# Designing a minibinder for a DUF86 protein

The target is a DUF86 domain-containing protein from Chloroflexota.

Target sequence: MIKSATIIKLLESLREYIEFLRPAQSLTLAKLTADPLRYGGVLHYLQLAIQHMTDIGAHLLAGTGRAVPDDYRQIILAMGRNRIIPYEFAERIAPMAGFRNILVHEYLTVDPAIVYDNLQHGLADFELFIEYVYDFLEREYGETV

Starting binder sequence: SIDEEIARLKAKFAEIWAEGQETTAKLRATGSKKEKVEYKKRKFELKVQLPDLIEQIFDLEAQQ

This is the structural model for those sequences.
Amino acid sequence: MIKSATIIKLLESLREYIEFLRPAQSLTLAKLTADPLRYGGVLHYLQLAIQHMTDIGAHLLAGTGRAVPDDYRQIILAMGRNRIIPYEFAERIAPMAGFRNILVHEYLTVDPAIVYDNLQHGLADFELFIEYVYDFLEREYGETV
Amino acid sequence: SIDEEIARLKAKFAEIWAEGQETTAKLRATGSKKEKVEYKKRKFELKVQLPDLIEQIFDLEAQQ
């Protein structure tokens, strides 16, 4: 059984990570990489944001009696198949699983251009994800946020 | 003081980051399988220290 309070707490944390990342969007790639601490922060909070999306998905899938895949990409796609998020949106964001794996294994060697691209374009997808999950909670459980 | 603690944490971050960059360069340059294993291990040891430092620094800066 899903506890909506747990999901809402995870969504609030995801929102906080987005707000940490947002000021960094105003930097050029060169300025971002010239400041190792800020760059490291971007790496860290992008990884956490993607982790929180998949954690939310796993909790929602488990609470609806669905099998929870072990693979991040499959968790994202399963959210789409179960209409937690739109299927086309799930397909668009599923590559974030690959990016998250790069961050886990290649943290110090990842191409900064790839990180920058995810920073510039990924925050909008995190925001949409949050909205879709709130809509799902209202639709399926009568939760008001 | 909080400023002194932030400065010490930033210095530690800079040291770890710099060694991480040096280790990465050595890993890319070597053809030795033994050295690749050693540099990958060192890179991992350095990487796992960074998240806590990042969070501590930003949490303390938020108190400013």

All structures and binding outcomes here are computational predictions, and none has been measured.

## 1. What do F13I, P51A and I54G do together?

Result: They are expected to reduce affinity sharply. In the parent, the best design so far, Phe13 rests on target Pro36 and Leu37, Ile54 covers target Gly40 and His44, and Pro51 grazes that histidine. The variant cannot be placed reliably. Lost nonpolar bulk and a helix-loosening glycine may both contribute.

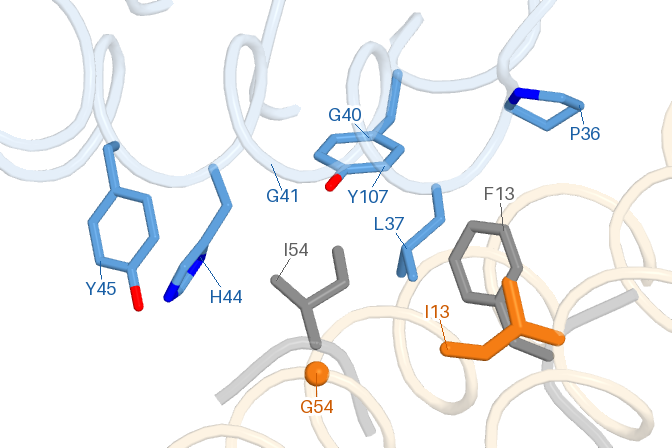
I54G and F13I overlaid on the parent's pose, with old side chains gray, new ones orange and target residues, including Leu37 and His44, blue. Here and below, any dashes link polar atoms that lie close in one sampled model; the text follows the consensus of the predictions, so the two can differ.

## 2. How do F13Y, R28I and L50V fare?

Result: The combination is predicted to be very harmful. Binder Tyr13 adds a hydrogen bond to the target's Pro36 backbone, and Val50 still meets target Tyr107. Ile28 loses a faint contact with target Thr109, while binder Pro51 replaces Glu55 in packing against target His44. These modest shifts do not explain the loss.

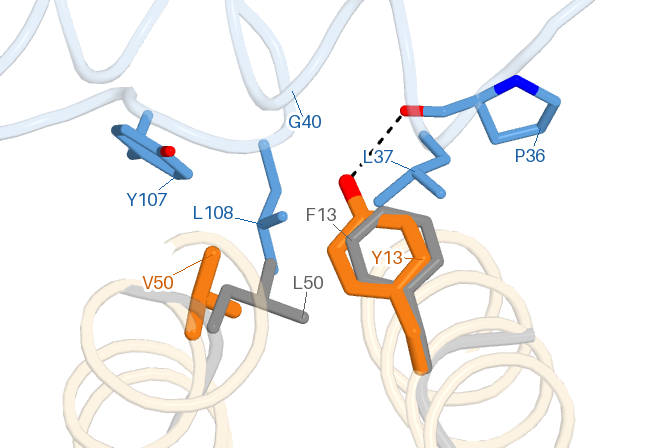
F13Y and L50V beside target Pro36, Leu37 and Tyr107.

## 3. What happens with E55Y?

Result: Predicted affinity falls steeply. The parent's Glu55 lies against target His44 and hydrogen-bonds to it. With tyrosine, no dependable binding arrangement emerges, perhaps because the bulky ring cannot reproduce the carboxylate's interaction.

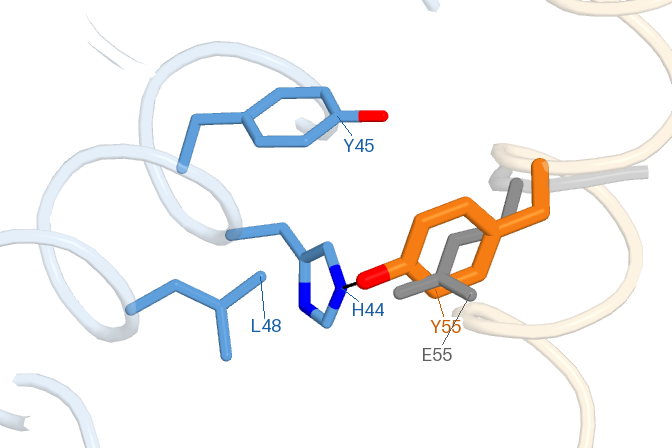
E55Y near target His44, Tyr45 and Leu48.

## 4. What about E55L?

Result: This change is also expected to reduce affinity greatly. Leucine cannot hydrogen-bond to target His44 through its side chain, and the binder's placement is again uncertain. Both replacements suggest that glutamate's charge or bonding geometry matters here.

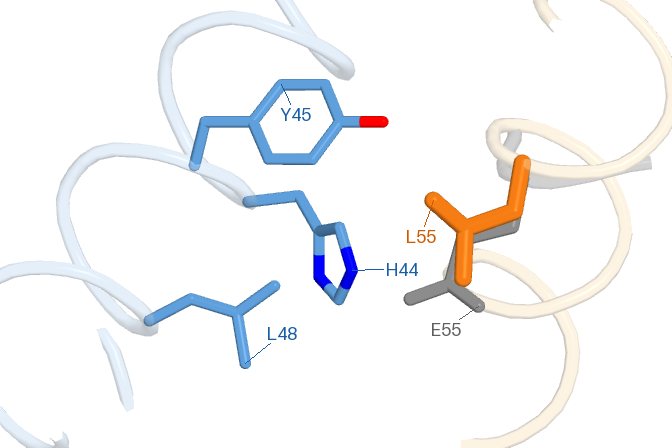
E55L near target His44, Tyr45 and Leu48.

## 5. What does T24V do?

Result: It is expected to enhance affinity and is carried forward. On the binder's first helix, both threonine and valine touch target Thr109. Swapping a hydroxyl for a methyl preserves the branched shape and probably makes the side chain easier to bury.

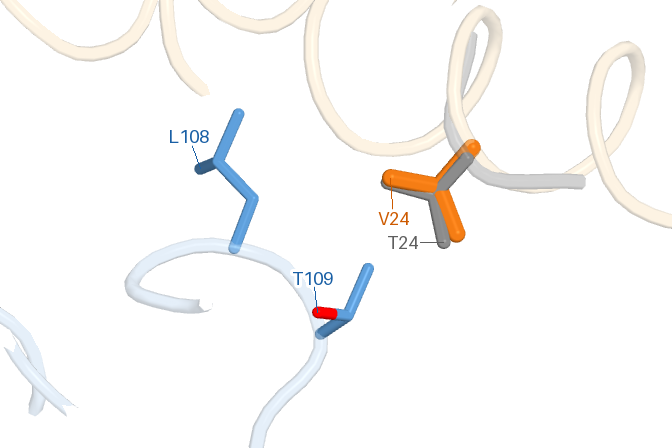
T24V beside target Leu108 and Thr109.

## 6. What follows from V48L, P51N and F58V?

Result: The set is predicted to be helpful, and all three join the parent. Binder Asn51 hydrogen-bonds to target His44 and Tyr107, where proline only brushed the histidine. Removing proline may also steady the second helix. Val58 keeps target Phe20 and Tyr45 but gives up Leu37, and binder position 48 has no lasting contact before or after. No single change can be credited.

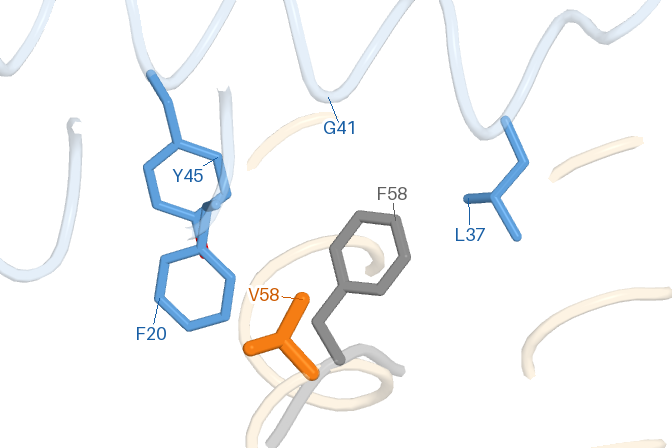
F58V among target Phe20, Leu37 and Tyr45.

## 7. How do W17R, R28Y and I54A affect binding?

Result: A large reduction in affinity is expected. The parent's Trp17 lies against target Pro36, Tyr39 and Leu108, Ile54 covers target Gly40, Gly41, His44 and Tyr45, and Arg28 skims target Thr109. The variant finds no convincing position, plausibly because it sacrifices hydrophobic contact on both helices.

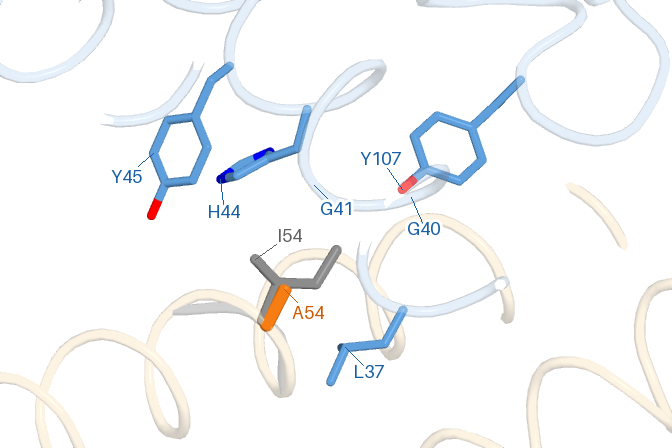
I54A overlaid on the parent's pose, near target Gly40, Gly41 and His44.

## 8. What does W17A do alone?

Result: It is predicted to be severely harmful. Binder Ala17 makes no sustained contact with target Pro36, Tyr39 or Leu108, and binder Asn51 stops packing against target Tyr107. A methyl group seems far too small to replace the indole ring.

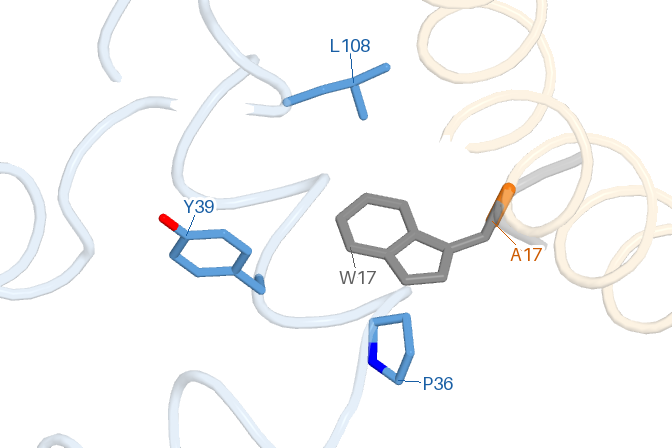
W17A facing target Pro36, Tyr39 and Leu108.

## 9. How does I54T fare?

Result: It is expected to reduce affinity. Binder Thr54 retains target Tyr45 but loses Gly40, Gly41 and His44, and binder Asn51 no longer nestles against target Tyr107. Glycines leave the target helix's backbone exposed, and the smaller, more polar threonine probably covers it poorly.

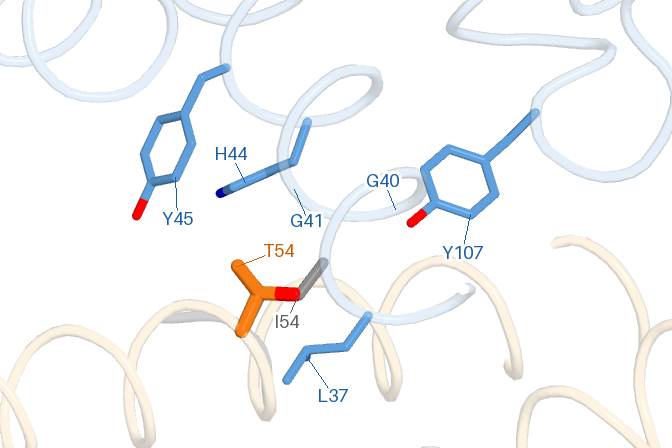
I54T opposite target Gly40, Gly41, His44 and Tyr45.

## 10. What comes of V24T, K43A and N51P?

Result: Predicted affinity drops markedly. Binder Thr24 loses target Leu108, and Pro51 forfeits the hydrogen bonds to target His44 and Tyr107. Ala43 only grazes Leu108 and lacks lysine's salt bridge to target Glu106 and hydrogen bond to the His105 backbone. Two changes reverse earlier ones, so the cost of removing lysine remains unclear.

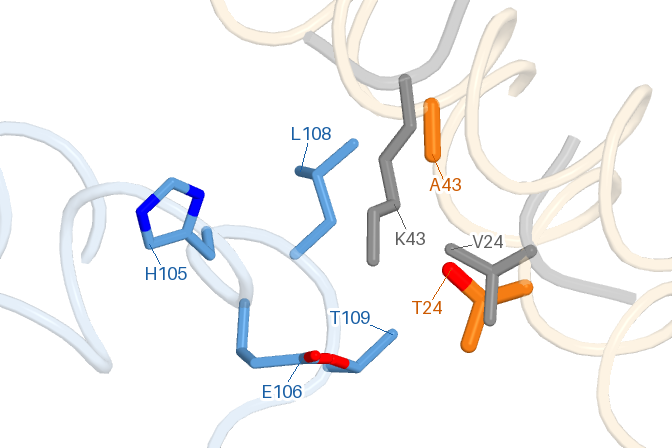
K43A and V24T near target Glu106, Leu108 and Thr109.

## 11. What is the effect of W17L?

Result: This change is predicted to be highly harmful. Binder Leu17 reaches target Pro36 but not Tyr39 or Leu108. Binder Ile54 and Val58 also lose target Tyr45, and Asn51 loses its packing with target Tyr107. Hydrophobicity alone appears insufficient without tryptophan's breadth.

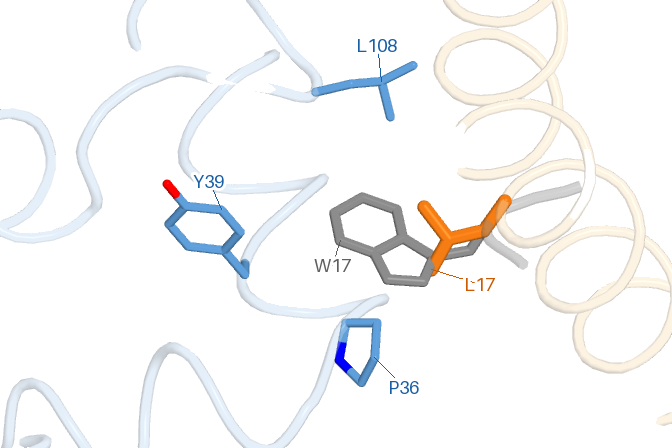
W17L facing target Pro36, Tyr39 and Leu108.

## 12. What happens with I54L?

Result: Lower affinity is expected. Binder Leu54 keeps target Gly41 and His44 but trades Gly40 and Tyr45 for Leu37. Since leucine and isoleucine are the same size, the position of the branch probably determines the fit.

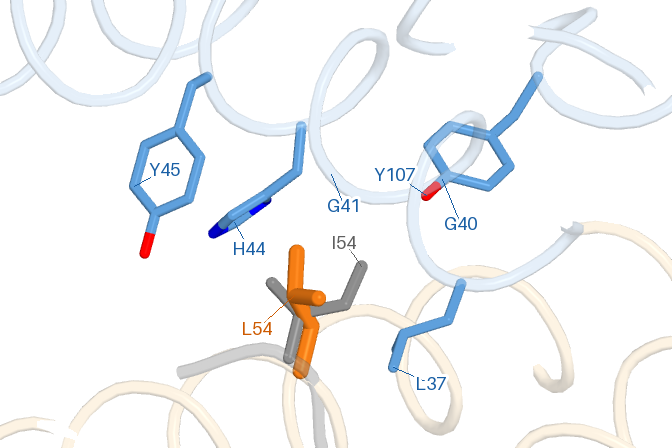
I54L opposite target Leu37, Gly41 and His44.

## 13. What do V24M, K43S and K47F do together?

Result: They are predicted to be harmful. Binder Met24 loses target Thr109, Ser43 loses the salt bridge to target Glu106, and Phe47 leans on target Gln47 where lysine hydrogen-bonded to it. Backbone hydrogen bonds form with target Tyr107, but binder Asn51 lets go of that residue. The new contacts apparently do not repay the losses.

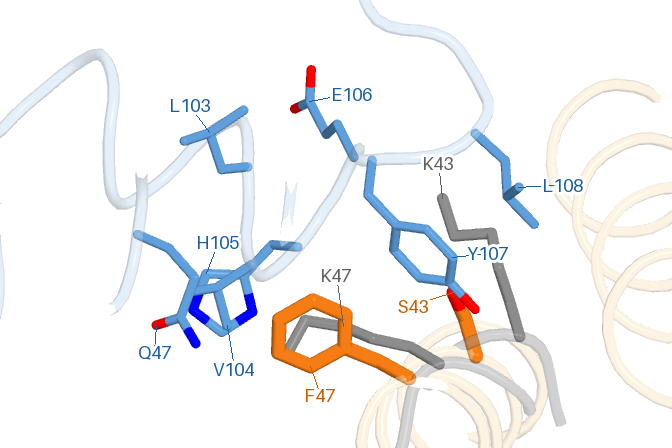
K47F and K43S around target Gln47, Val104, Glu106 and Tyr107.

## 14. How do K10Y, W17R and N51S fare?

Result: They are expected to reduce affinity drastically. The parent's Lys10 touches target Leu37, Trp17 spans target Pro36, Tyr39 and Leu108, and Asn51 bonds to target His44 and Tyr107. No trustworthy complex emerges for the variant. Steps 8 and 11 make tryptophan's removal a likely contributor.

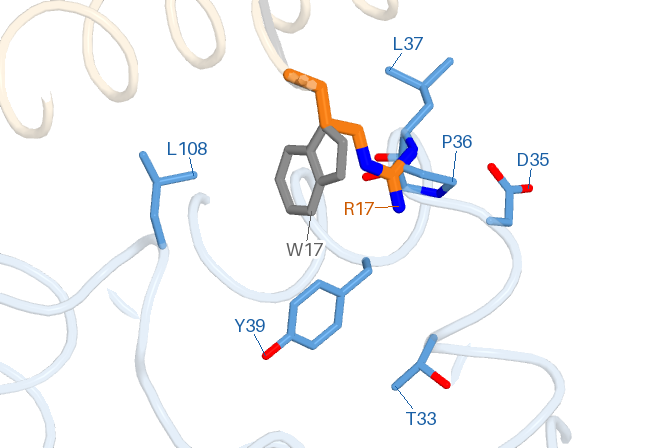
W17R overlaid on the parent's pose, near target Pro36, Tyr39 and Leu108.

## 15. What does K43L do?

Result: It is expected to enhance affinity and enters the parent. Binder Leu43 stays against target Leu108 while giving up the Glu106 salt bridge and the His105 backbone bond. Binder Leu50 now meets Leu108 too, although Asn51 loses its hydrogen bond to target His44. Enclosing Leu108 in nonpolar side chains may be worth more than polar bonds that compete with water.

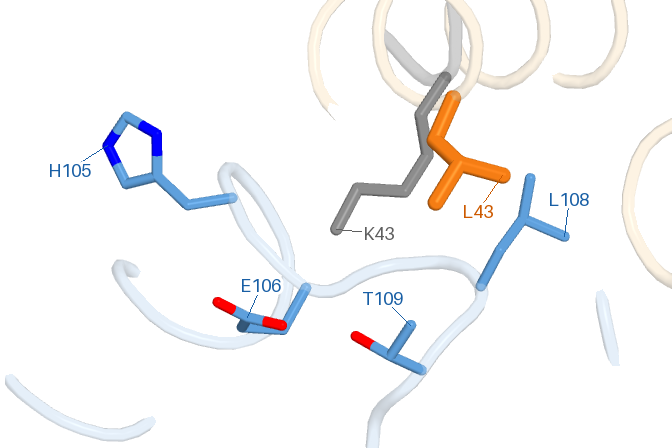
K43L beside target His105, Glu106 and Leu108.

## 16. What about L43F?

Result: The change is predicted to be very harmful. Binder Phe43 keeps target Leu108 and adds Glu106 and Tyr107, and binder Asn51 regains its bond to target His44. The contacts do not account for the outcome, though the rigid ring may crowd the target loop.

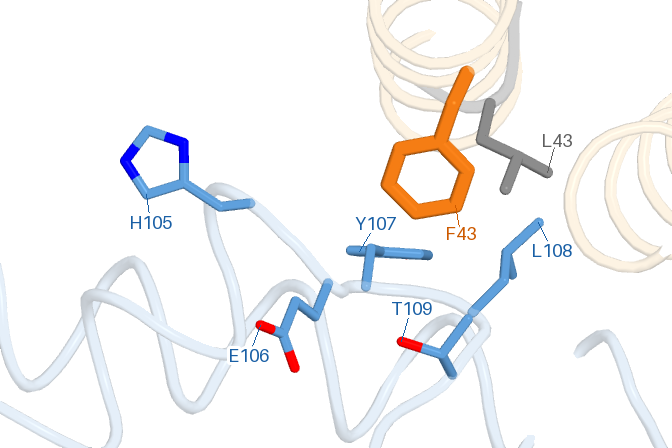
L43F beside target Glu106, Tyr107 and Leu108.

## 17. What is the effect of L46Y?

Result: It is predicted to be harmless, with no clear gain, so the parent keeps Leu46. Either side chain only brushes target Leu108, suggesting a peripheral position. Binder Leu50 picks up target Tyr107 without evident benefit.

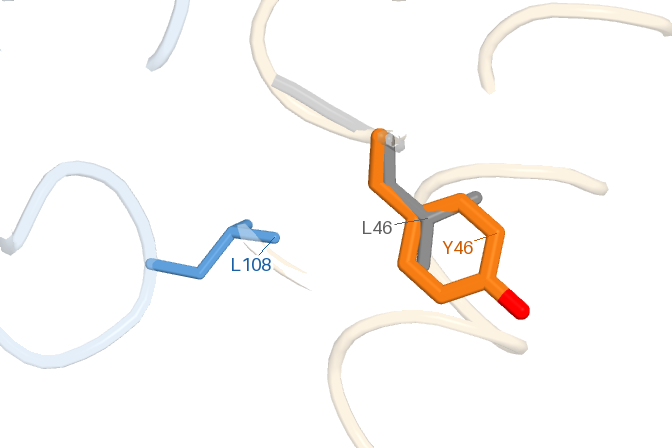
L46Y near target Leu108.

## 18. What follows from V24L, N51T and I54A?

Result: Much weaker binding is expected. The parent's Val24 meets target Leu108 and Thr109, Asn51 bonds to target Tyr107, and Ile54 covers the target's glycine patch. The variant's position cannot be established. Shrinking Ile54 is a plausible cause given steps 9 and 12, but it is not isolated here.

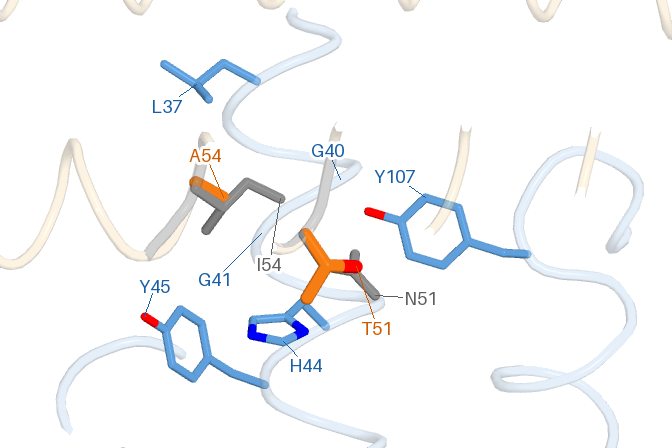
I54A and N51T overlaid on the parent's pose, near target Gly40, His44 and Tyr107.

## Which design comes out best?

The design from step 15 carries T24V, K43L, V48L, P51N and F58V. Its interface is modelled with confidence, and it is predicted to bind far better than the starting binder.

Final sequence: SIDEEIARLKAKFAEIWAEGQETVAKLRATGSKKEKVEYKKRLFELKLQLNDLIEQIVDLEAQQ

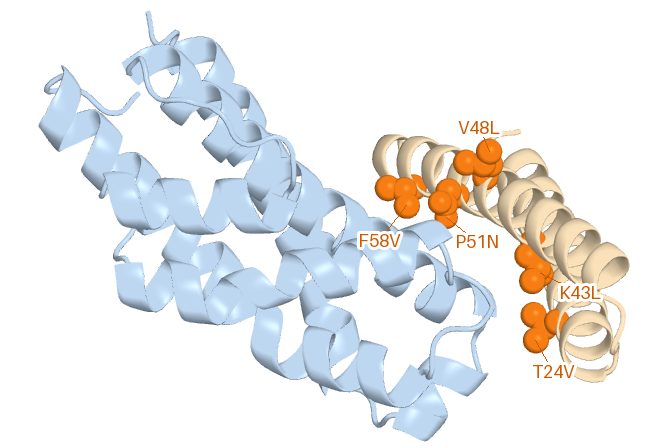
The final complex, with the target pale blue, the binder pale orange and side chains that differ from the start as orange spheres.

## What does this target want from a binder?

The predictions favor closely fitted hydrophobic side chains. Binder Trp17 supplies a broad ring for target Pro36, Tyr39 and Leu108, while Ile54 has the preferred shape for the target's Gly40 and Gly41 patch. Moderate aliphatic residues, binder Val24 and Leu43, suit the target loop around Leu108. Binder Lys10, Phe13 and Ile57 surround target Leu37, though none is tested alone.

Among polar residues, the predictions most clearly favor binder Glu55 opposite target His44. Binder Asn51 and Lys47 hydrogen-bond to target Tyr107 and Gln47, respectively, but their support comes only from combined changes.

The predictions disfavor shrinking binder Trp17, reshaping Ile54, replacing Glu55 with leucine or tyrosine, and putting phenylalanine at position 43. Proline at binder position 51 is probably best avoided too. Extra contacts alone do not ensure higher predicted affinity.